The target is a bacterial SurA N-terminal domain-containing protein.

Target sequence: MARRGRVMFVGAALVLSLGARQAPPTGDLVDRVLAVAARQIVMLSDVRAFLELGLVEPPALGDPVAYTLTTLIERQLVLDEVGRYVVQEPSRGDVDTRLGKVIDHVGGERALAAVLPGVGFTVDDLRRVLQDDLRIERYLARRFPGARRPTEEELSDYVREHPDEFRTDGRRQTREDVLQAALDRLTQQFRQESIDDWVTSLTLRADVFRVP

Starting minibinder: ELEAFRDELKAFFLAFGLDDDDFEEVFEDFEDVVLDDDDDEDESVEEFRKLLVKILNRRFKKFGRRGRKTRRNFRRLIALAEQYIRLLKRKRRR

Predicted complex (target, then binder):
């Protein structure tokens, strides 16, 4: 059952409607400000939207709300830094491609239309989020275009430690194909570590207020 | 100078849905923050931000769909407040 890599347990908390009661109809969301990062508020509905729309992948262990809040605070600090530079604006087509991935994640356009009002989003609000994600990605591609080259020992160790990543569906692989794939993955891992270090540096000097 | 900023702040609070009486109470607290000679510019901005968030959470527990528009205006309000506070602190030190 190696093909069942979907997250299975977040939904269990959603199906337990303990404490449900009949209340007067309300059309308003219950919301609150959770933090201010770089002069911008982060609200509970932002956290809910990112979780429900698949814009964040929290780890299986821990509190997904707390993880997502931290992610959104970091994202806002990055957006503030990116805004100090000229970045090529994402095209409508690039945003539409990302929107298509969100639609696929939630299970189609009808599912998206059902989810968005529940988290206080319009489609335009979602498009703005996706446009900002693309701005970040373009900045990161320019600032972190590569990483140091792994040594041959590091490549060999990576392949040895990750045998499942280098299996194919019965297709024969050469040693050179495996080492090239390992080079690509390990170089991306080193790049991600550089990005993470940079984001940490933003948080250390950041103007962040978390609401108690 | 303070009166001009008061008008700008009032316009933003009315856009958030506060009435005039709510604003007057909030502005008295803001004056205490801005005019505190013991605080530097960054301390005054930090305290104003805390005050504004406290008011938003008290007023907007039912934030609803209107809250999204308020988020876009929050950044401009803080930038305006920073600009004004820095001007006042610079003048008063001379």
């Amino acid at each position: 059952m190696a093909r069942r890599g979907r997250v299975m347990f977040v939904g269990a908390a959603l199906v337990l409607s303990l404490g449900a009661r009949q209340a007067p109809p309300t059309g308003d969301l219950v919301d609150r400000v959770l933090a201010v990062a770089a002069r911008q508020i982060v609200m509970l509905s932002d956290v809910r939207a990112f979780l429900e729309l698949g814009l964040v992948e929290p780890p299986a262990l821990g509190d997904p709300v707390a993880y997502t809040l931290t992610t959104l605070i970091e994202r806002q600090l990055v957006l503030d830094e990116v805004g100090r530079y000229v970045v090529q604006e994402p095209s409508r087509g690039d945003v539409d491609t990302r929107l298509g991935k969100v639609i696929d994640h939630v299970g189609g356009e009808r599912a998206l239309a059902a989810v968005l009002p529940g988290v206080g989003f319009t489609v335009d609000d979602l498009r703005r989020v996706l446009q900002d994600d693309l701005r970040i990605e373009r900045y990161l591609a320019r600032r972190f275009p590569g990483a140091r080259r792994p040594t041959e020992e590091e490549l060999s160790d990576y392949v040895r430690e990750h045998p499942d990543e280098f299996r194919t569906d019965g297709r024969r692989q050469t040693r050179e194909d495996v080492l090239q794939a390992a080079l690509d993955r390990l170089t991306q891992q080193f790049r991600q570590e550089s990005i993470d270090d940079w984001v940490t540096s933003l948080t250390l000097r950041a103007d962040v207020f978390r609401v108690p | 100078e303070l009166e001009a900023f008061r008008d700008e702040l009032k316009a933003f609070f009315l856009a958030f849905g506060l009435d005039d009486d709510d604003f007057e109470e909030v502005f008295e607290d803001f004056e205490d923050v801005v005019l505190d000679d013991d605080d530097d510019e960054d301390e005054s901005v930090e305290e104003f931000r805390k005050l504004l968030v406290k008011i938003l959470n008290r007023r907007f527990k039912k934030f609803g769909r209107r809250g999204r528009k308020t988020r876009r205006n929050f950044r401009r309000l803080i930038a305006l407040a920073e600009q004004y506070i820095r001007l006042l602190k610079r003048k008063r030190r001379r």

All structures and binding effects here are computed predictions, not measurements.

The first mutant, R49Y with Q83D, is predicted to bind better. On binder helix 3, R49 lies against target V36 and forms a salt bridge with target D207. Tyrosine keeps the first contact, turns the second into a hydrogen bond and also reaches target F209. An aromatic ring plausibly suits this hydrophobic patch, though Q83D, off the interface, may contribute. Both substitutions enter the running best.

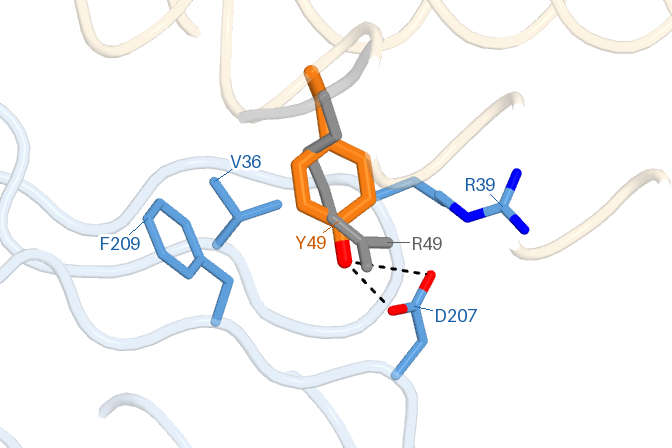
R49Y, with the old side chain gray, the new one orange and target V36, R39, D207 and F209 blue. These views use one predicted model apiece and draw its polar contacts as dashes; the text counts only contacts that most of the models share.

Combining F60N, T70I, R71N and F74L is disfavored by the calculation. On binder helix 5, N71 still hydrogen-bonds to target Q40 and I41 but loses arginine's salt bridge with target D46. Binder N60 and L74 only graze surfaces that the phenylalanines cover, and I70 makes no lasting contact. The shorter side chains probably leave the interface underfilled.

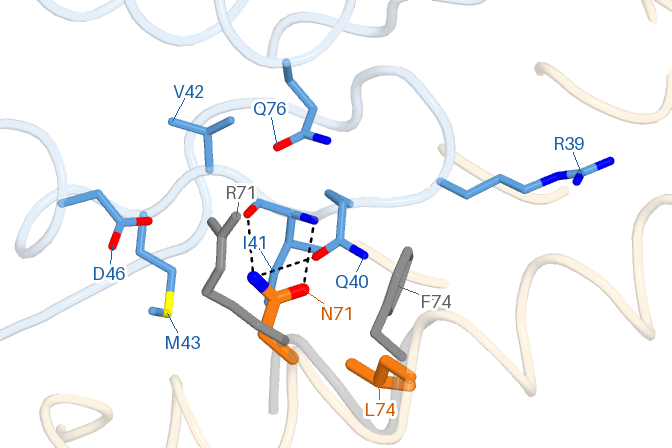
R71N and F74L beside target Q40, I41, M43 and D46.

D22Y with R66K is predicted to be very damaging. Neither binder position holds the target in the running best, yet the mutant yields no reliable complex. The contacts do not explain this.

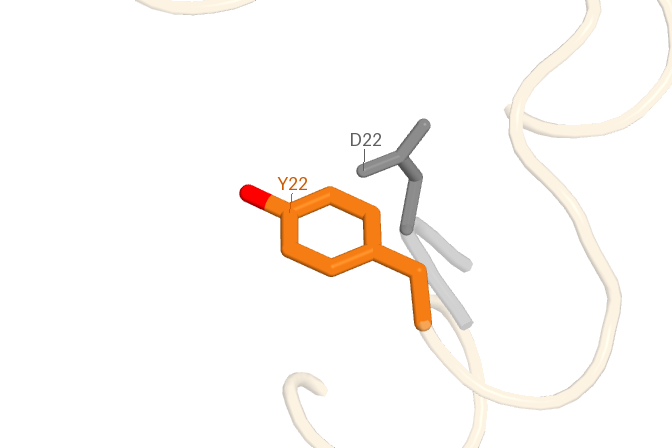
D22Y laid onto the earlier pose, with no target residue near enough to draw.

For V45I with E82L, the predicted effect is negative. Binder E82 forms a salt bridge with target R39, whereas leucine can only rest against it, and binder position 45 loses its faint contact with the same arginine. The binder shifts, and its R68 loses a salt bridge with target D46. The missing charge pairs are a likely cost.

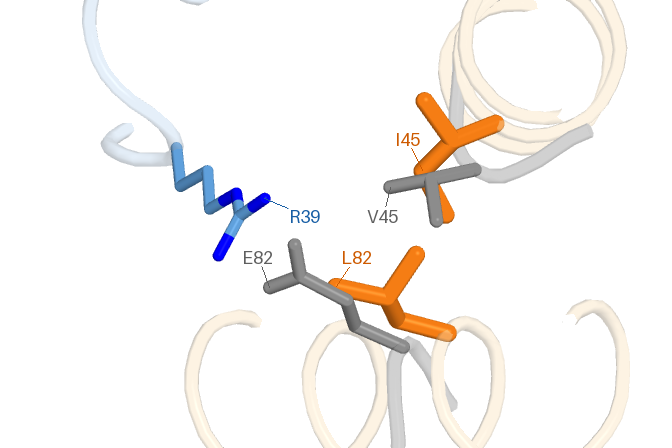
E82L and V45I around target R39.

The G67F and F74W mutant is predicted to bind far worse, and it cannot be placed on the target with confidence. Binder G67 sits in a loop at the edge of target M43, while binder F74 fits against target V36, R39 and I41. Added bulk may crowd either site, or the loop may need glycine's flexibility.

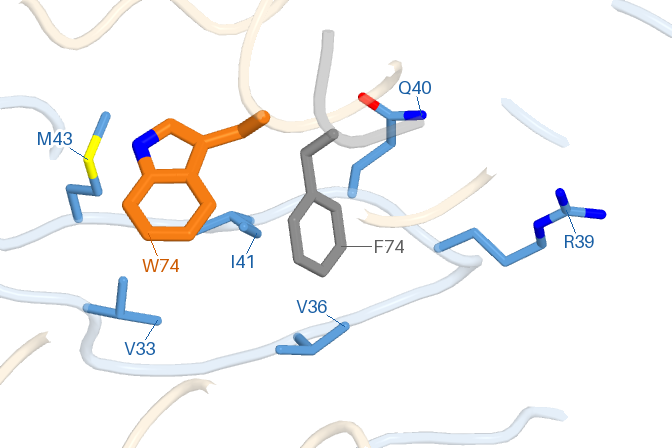
F74W among target V36, R39, Q40 and I41.

V53L with N57D is strongly disfavored by the calculation, and no dependable bound model emerges. Both original helix 3 residues touch target V33, and binder N57 hydrogen-bonds to its backbone. Aspartate lacks asparagine's donor group, which may break that bond, though the larger leucine could also interfere.

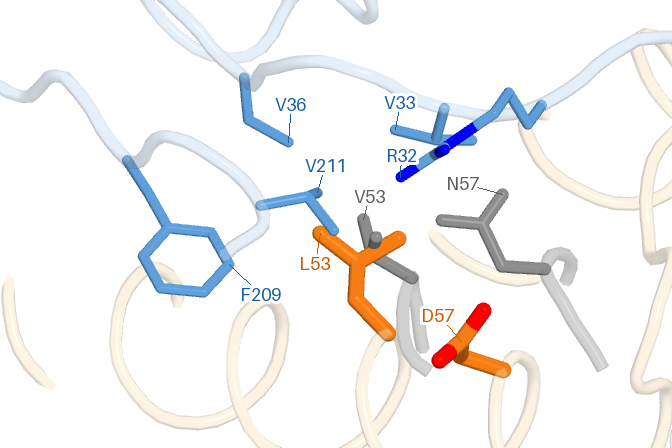
V53L and N57D near target R32, V33 and F209.

Together, A15E, R58E, K62E and R66K are predicted to be advantageous. None of these binder positions has a lasting target contact before or after. The binder settles differently and its R68 leaves target M43, but no contact accounts for the gain. A more negative surface might help the fold or long-range electrostatics. All four substitutions are carried forward, and the presence of R66K casts suspicion on D22Y in their earlier pairing.

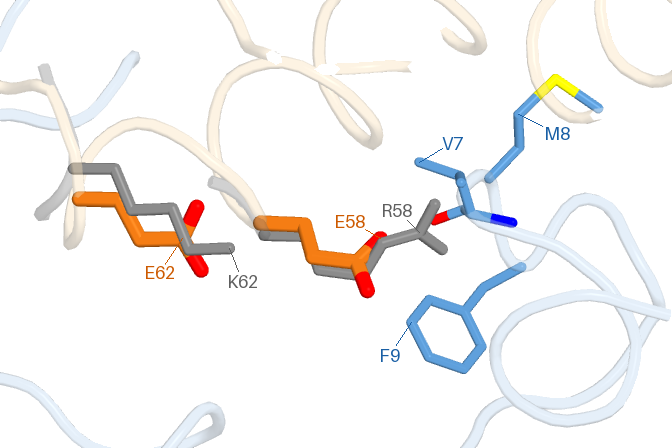
R58E and K62E with target V7, M8 and F9, the old binder laid onto the new pose.

E25D with L51I has a strongly negative predicted effect. Both substitutions are conservative and off the interface, yet the binder moves, and its R71 loses hydrogen bonds to target Q40 and Q76. The cause is presumably indirect, perhaps β-branched isoleucine disturbing helix 3.

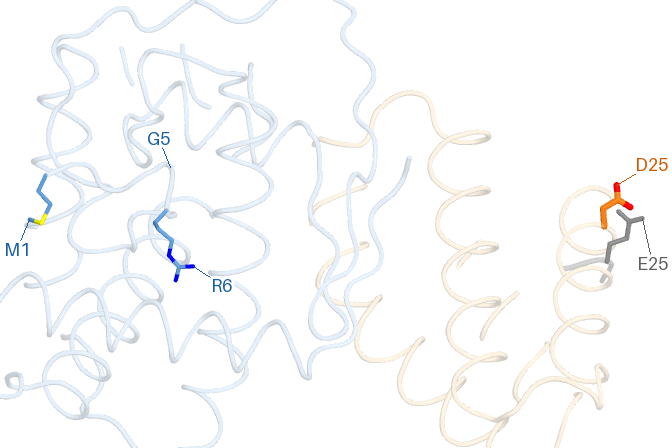
E25D with target M1, G5 and R6.

V45L with E58F is predicted to bind much worse. Binder V45 rests on target R39, a contact that leucine loses, while F58 picks up target L18 and G19 where glutamate touches nothing. The binder repositions and its R71 loses the bond to target Q76. The added hydrophobic contact, outside the main site, apparently does not compensate.

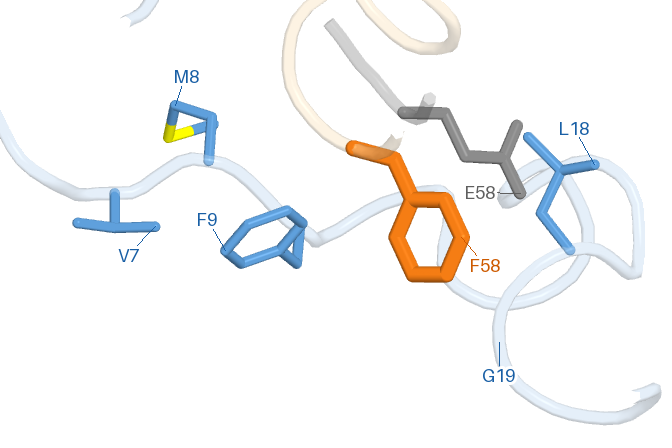
E58F with target V7, M8, F9, L18 and G19.

The helix 5 mutant T70S, F74S, R75L and E82Q is heavily disfavored by the calculation. Binder L75 and Q82 still touch the target but give up salt bridges with its D80 and R39, respectively. Binder S74 only brushes target I41, where phenylalanine covers both I41 and R39, and S70 makes no lasting contact. Lost charge pairing and lost packing probably add up.

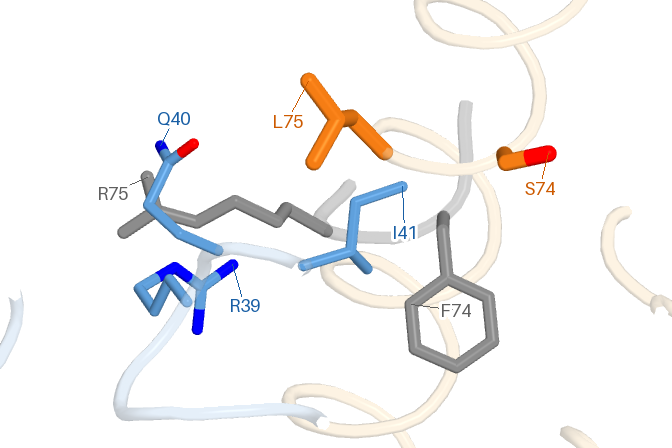
R75L and F74S with target R39, Q40 and I41, the old binder laid onto the new pose.

K54E with R71F is predicted to be highly damaging. Binder position 54 stays off the interface. Phenylalanine at 71 lies against target V33, I41 and M43, but arginine's salt bridge with target D46 and its hydrogen bonds to target Q40, I41 and Q76 are gone. This site seems to need a polar tip as well as a nonpolar stem.

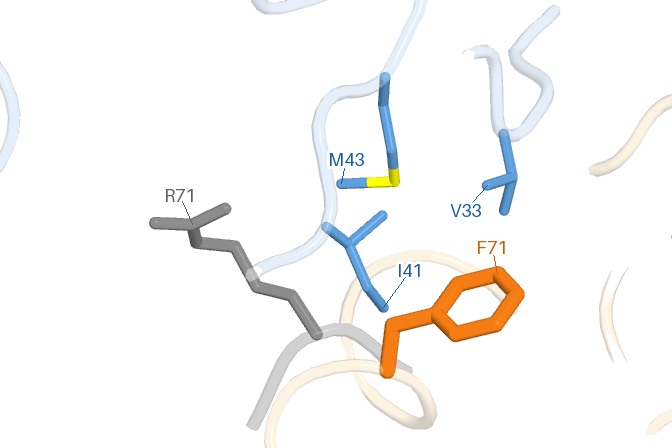
R71F with target V33, I41 and M43, the old binder laid onto the new pose.

The mutant carrying E25N, E58R, R71Y and F74N is predicted to bind far worse, with no trustworthy docking geometry. Binder positions 25 and 58 lie off the interface in the running best, whereas R71 and F74 both grip target I41. Removing the charge from one and the ring from the other is the likeliest cause.

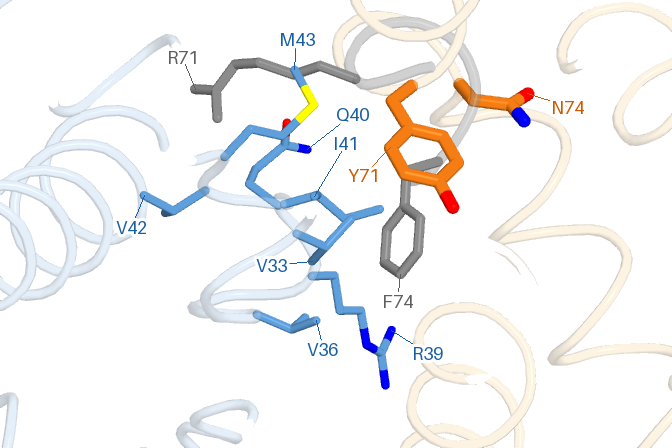
R71Y and F74N near target R39, Q40, I41 and M43.

E25D with F60Q is favored by the calculation. In the running best, binder F60 on helix 4 only skims target D31. Glutamine lies against target D31 and R32, and its backbone hydrogen-bonds to that of D31 as the binder shifts. A polar side chain may suit this charged loop and let the main chains approach, although D25, which touches nothing, could also contribute. Both substitutions join the running best, which suggests that L51I is the liability in the earlier E25D mutant.

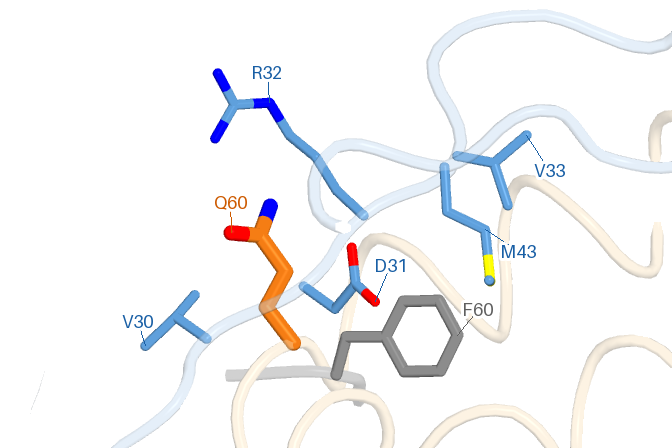
F60Q beside target V30, D31, R32 and V33.

For E46L, K50F, K61E and R71K, the predicted effect is negative. Locally, little looks amiss. Binder L46 removes a like charge near target D207, F50 keeps the contact with target F209, and E61 remains peripheral. Binder K71 retains much of arginine's role, missing target Q76 but pairing with target D46. The cost may lie elsewhere, as binder D42 and V45 release target R39 and binder Y49 leaves target F209.

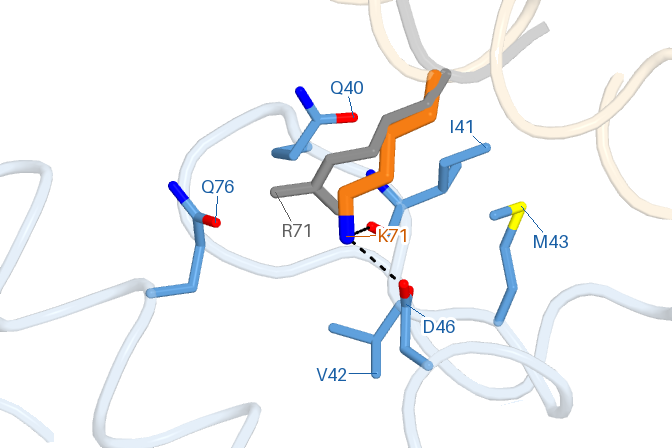
R71K among target Q40, I41, M43, D46 and Q76.

N57D with R65L is predicted to bind much worse. Binder D57 gains a salt bridge with target R32 but loses the hydrogen bond to the target V33 backbone. Binder position 65 moves from the fringe of target L29 onto target D31 and M43, while binder Q60 and F63 lose their hold on D31. Both mutants containing N57D fare badly, which suggests that the amide matters, though neither isolates it.

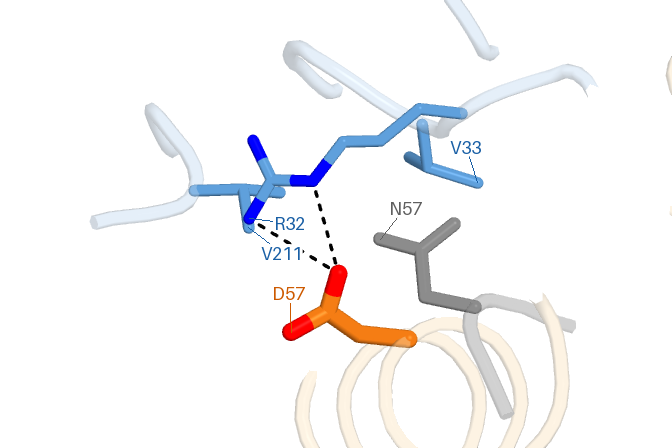
N57D with target R32, V33 and V211.

Q60L with F63L is strongly disfavored by the calculation. Binder L60 still touches target D31, but without the backbone hydrogen bond. Binder F63 spans target D31, R32, V33, I41 and M43, and leucine holds none of them. Either loss, or the two together, could loosen helix 4 from the target.

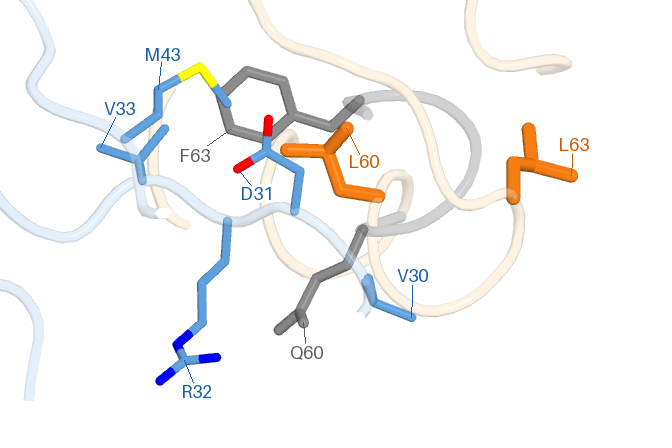
F63L and Q60L with target D31, R32, V33 and M43, the old binder laid onto the new pose.

K50E with F63I is predicted to be tolerated, with essentially no change, so the running best stands. Binder E50 lies on target F209 as lysine does, suggesting that charge matters little to this contact. Binder I63 keeps only target D31. Unless K50E masks a cost, the ring at 63 is less important than its contacts imply, which points toward Q60L or leucine's complete disengagement in the previous mutant.

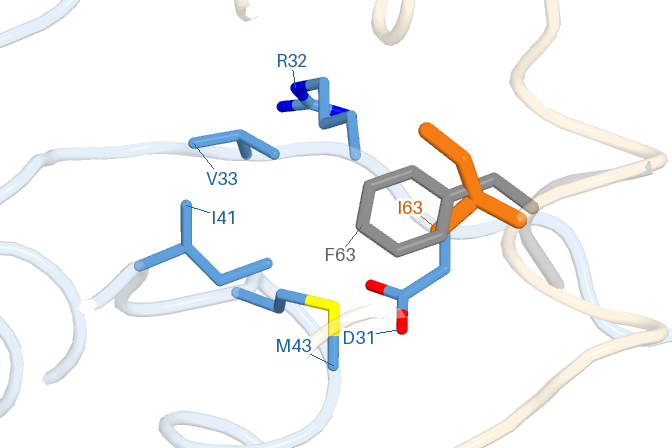
F63I with target D31, R32, V33, I41 and M43.

The overall best design carries A15E, E25D, R49Y, R58E, F60Q, K62E, R66K and Q83D. It is predicted to bind far better than the start, through a confidently modelled interface.

Final sequence: ELEAFRDELKAFFLEFGLDDDDFEDVFEDFEDVVLDDDDDEDESVEEFYKLLVKILNERQKEFGRKGRKTRRNFRRLIALAEDYIRLLKRKRRR

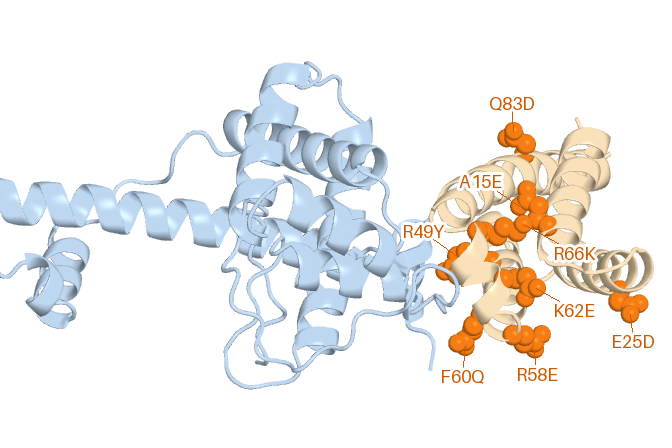
The final complex, with the target pale blue, the binder pale orange and the substituted side chains as orange spheres.

Against this target, the predictions favor hydrophobic packing framed by specific polar contacts, although every mutant combines substitutions and individual roles are inferred. On binder helix 3, they favor an aromatic Y49 over target V36 and F209, compact valines at 45 and 53, and an amide at 57 for the target V33 backbone. On helix 4, they favor a polar Q60 against target D31 and R32, with phenylalanine or isoleucine at 63. On helix 5, they favor a long, hydrogen-bonding R71 and a phenylalanine at 74 over target I41, with binder R68, R75 and E82 pairing with target D46, D80 and R39, respectively. A more acidic surface away from the interface may also help.

The predictions argue against trading salt bridges for nonpolar contact, placing aspartate at binder position 57, putting short or aromatic residues at 71, and shrinking or enlarging F74. Even conservative substitutions off the interface deserve a check, since they can move the whole binder.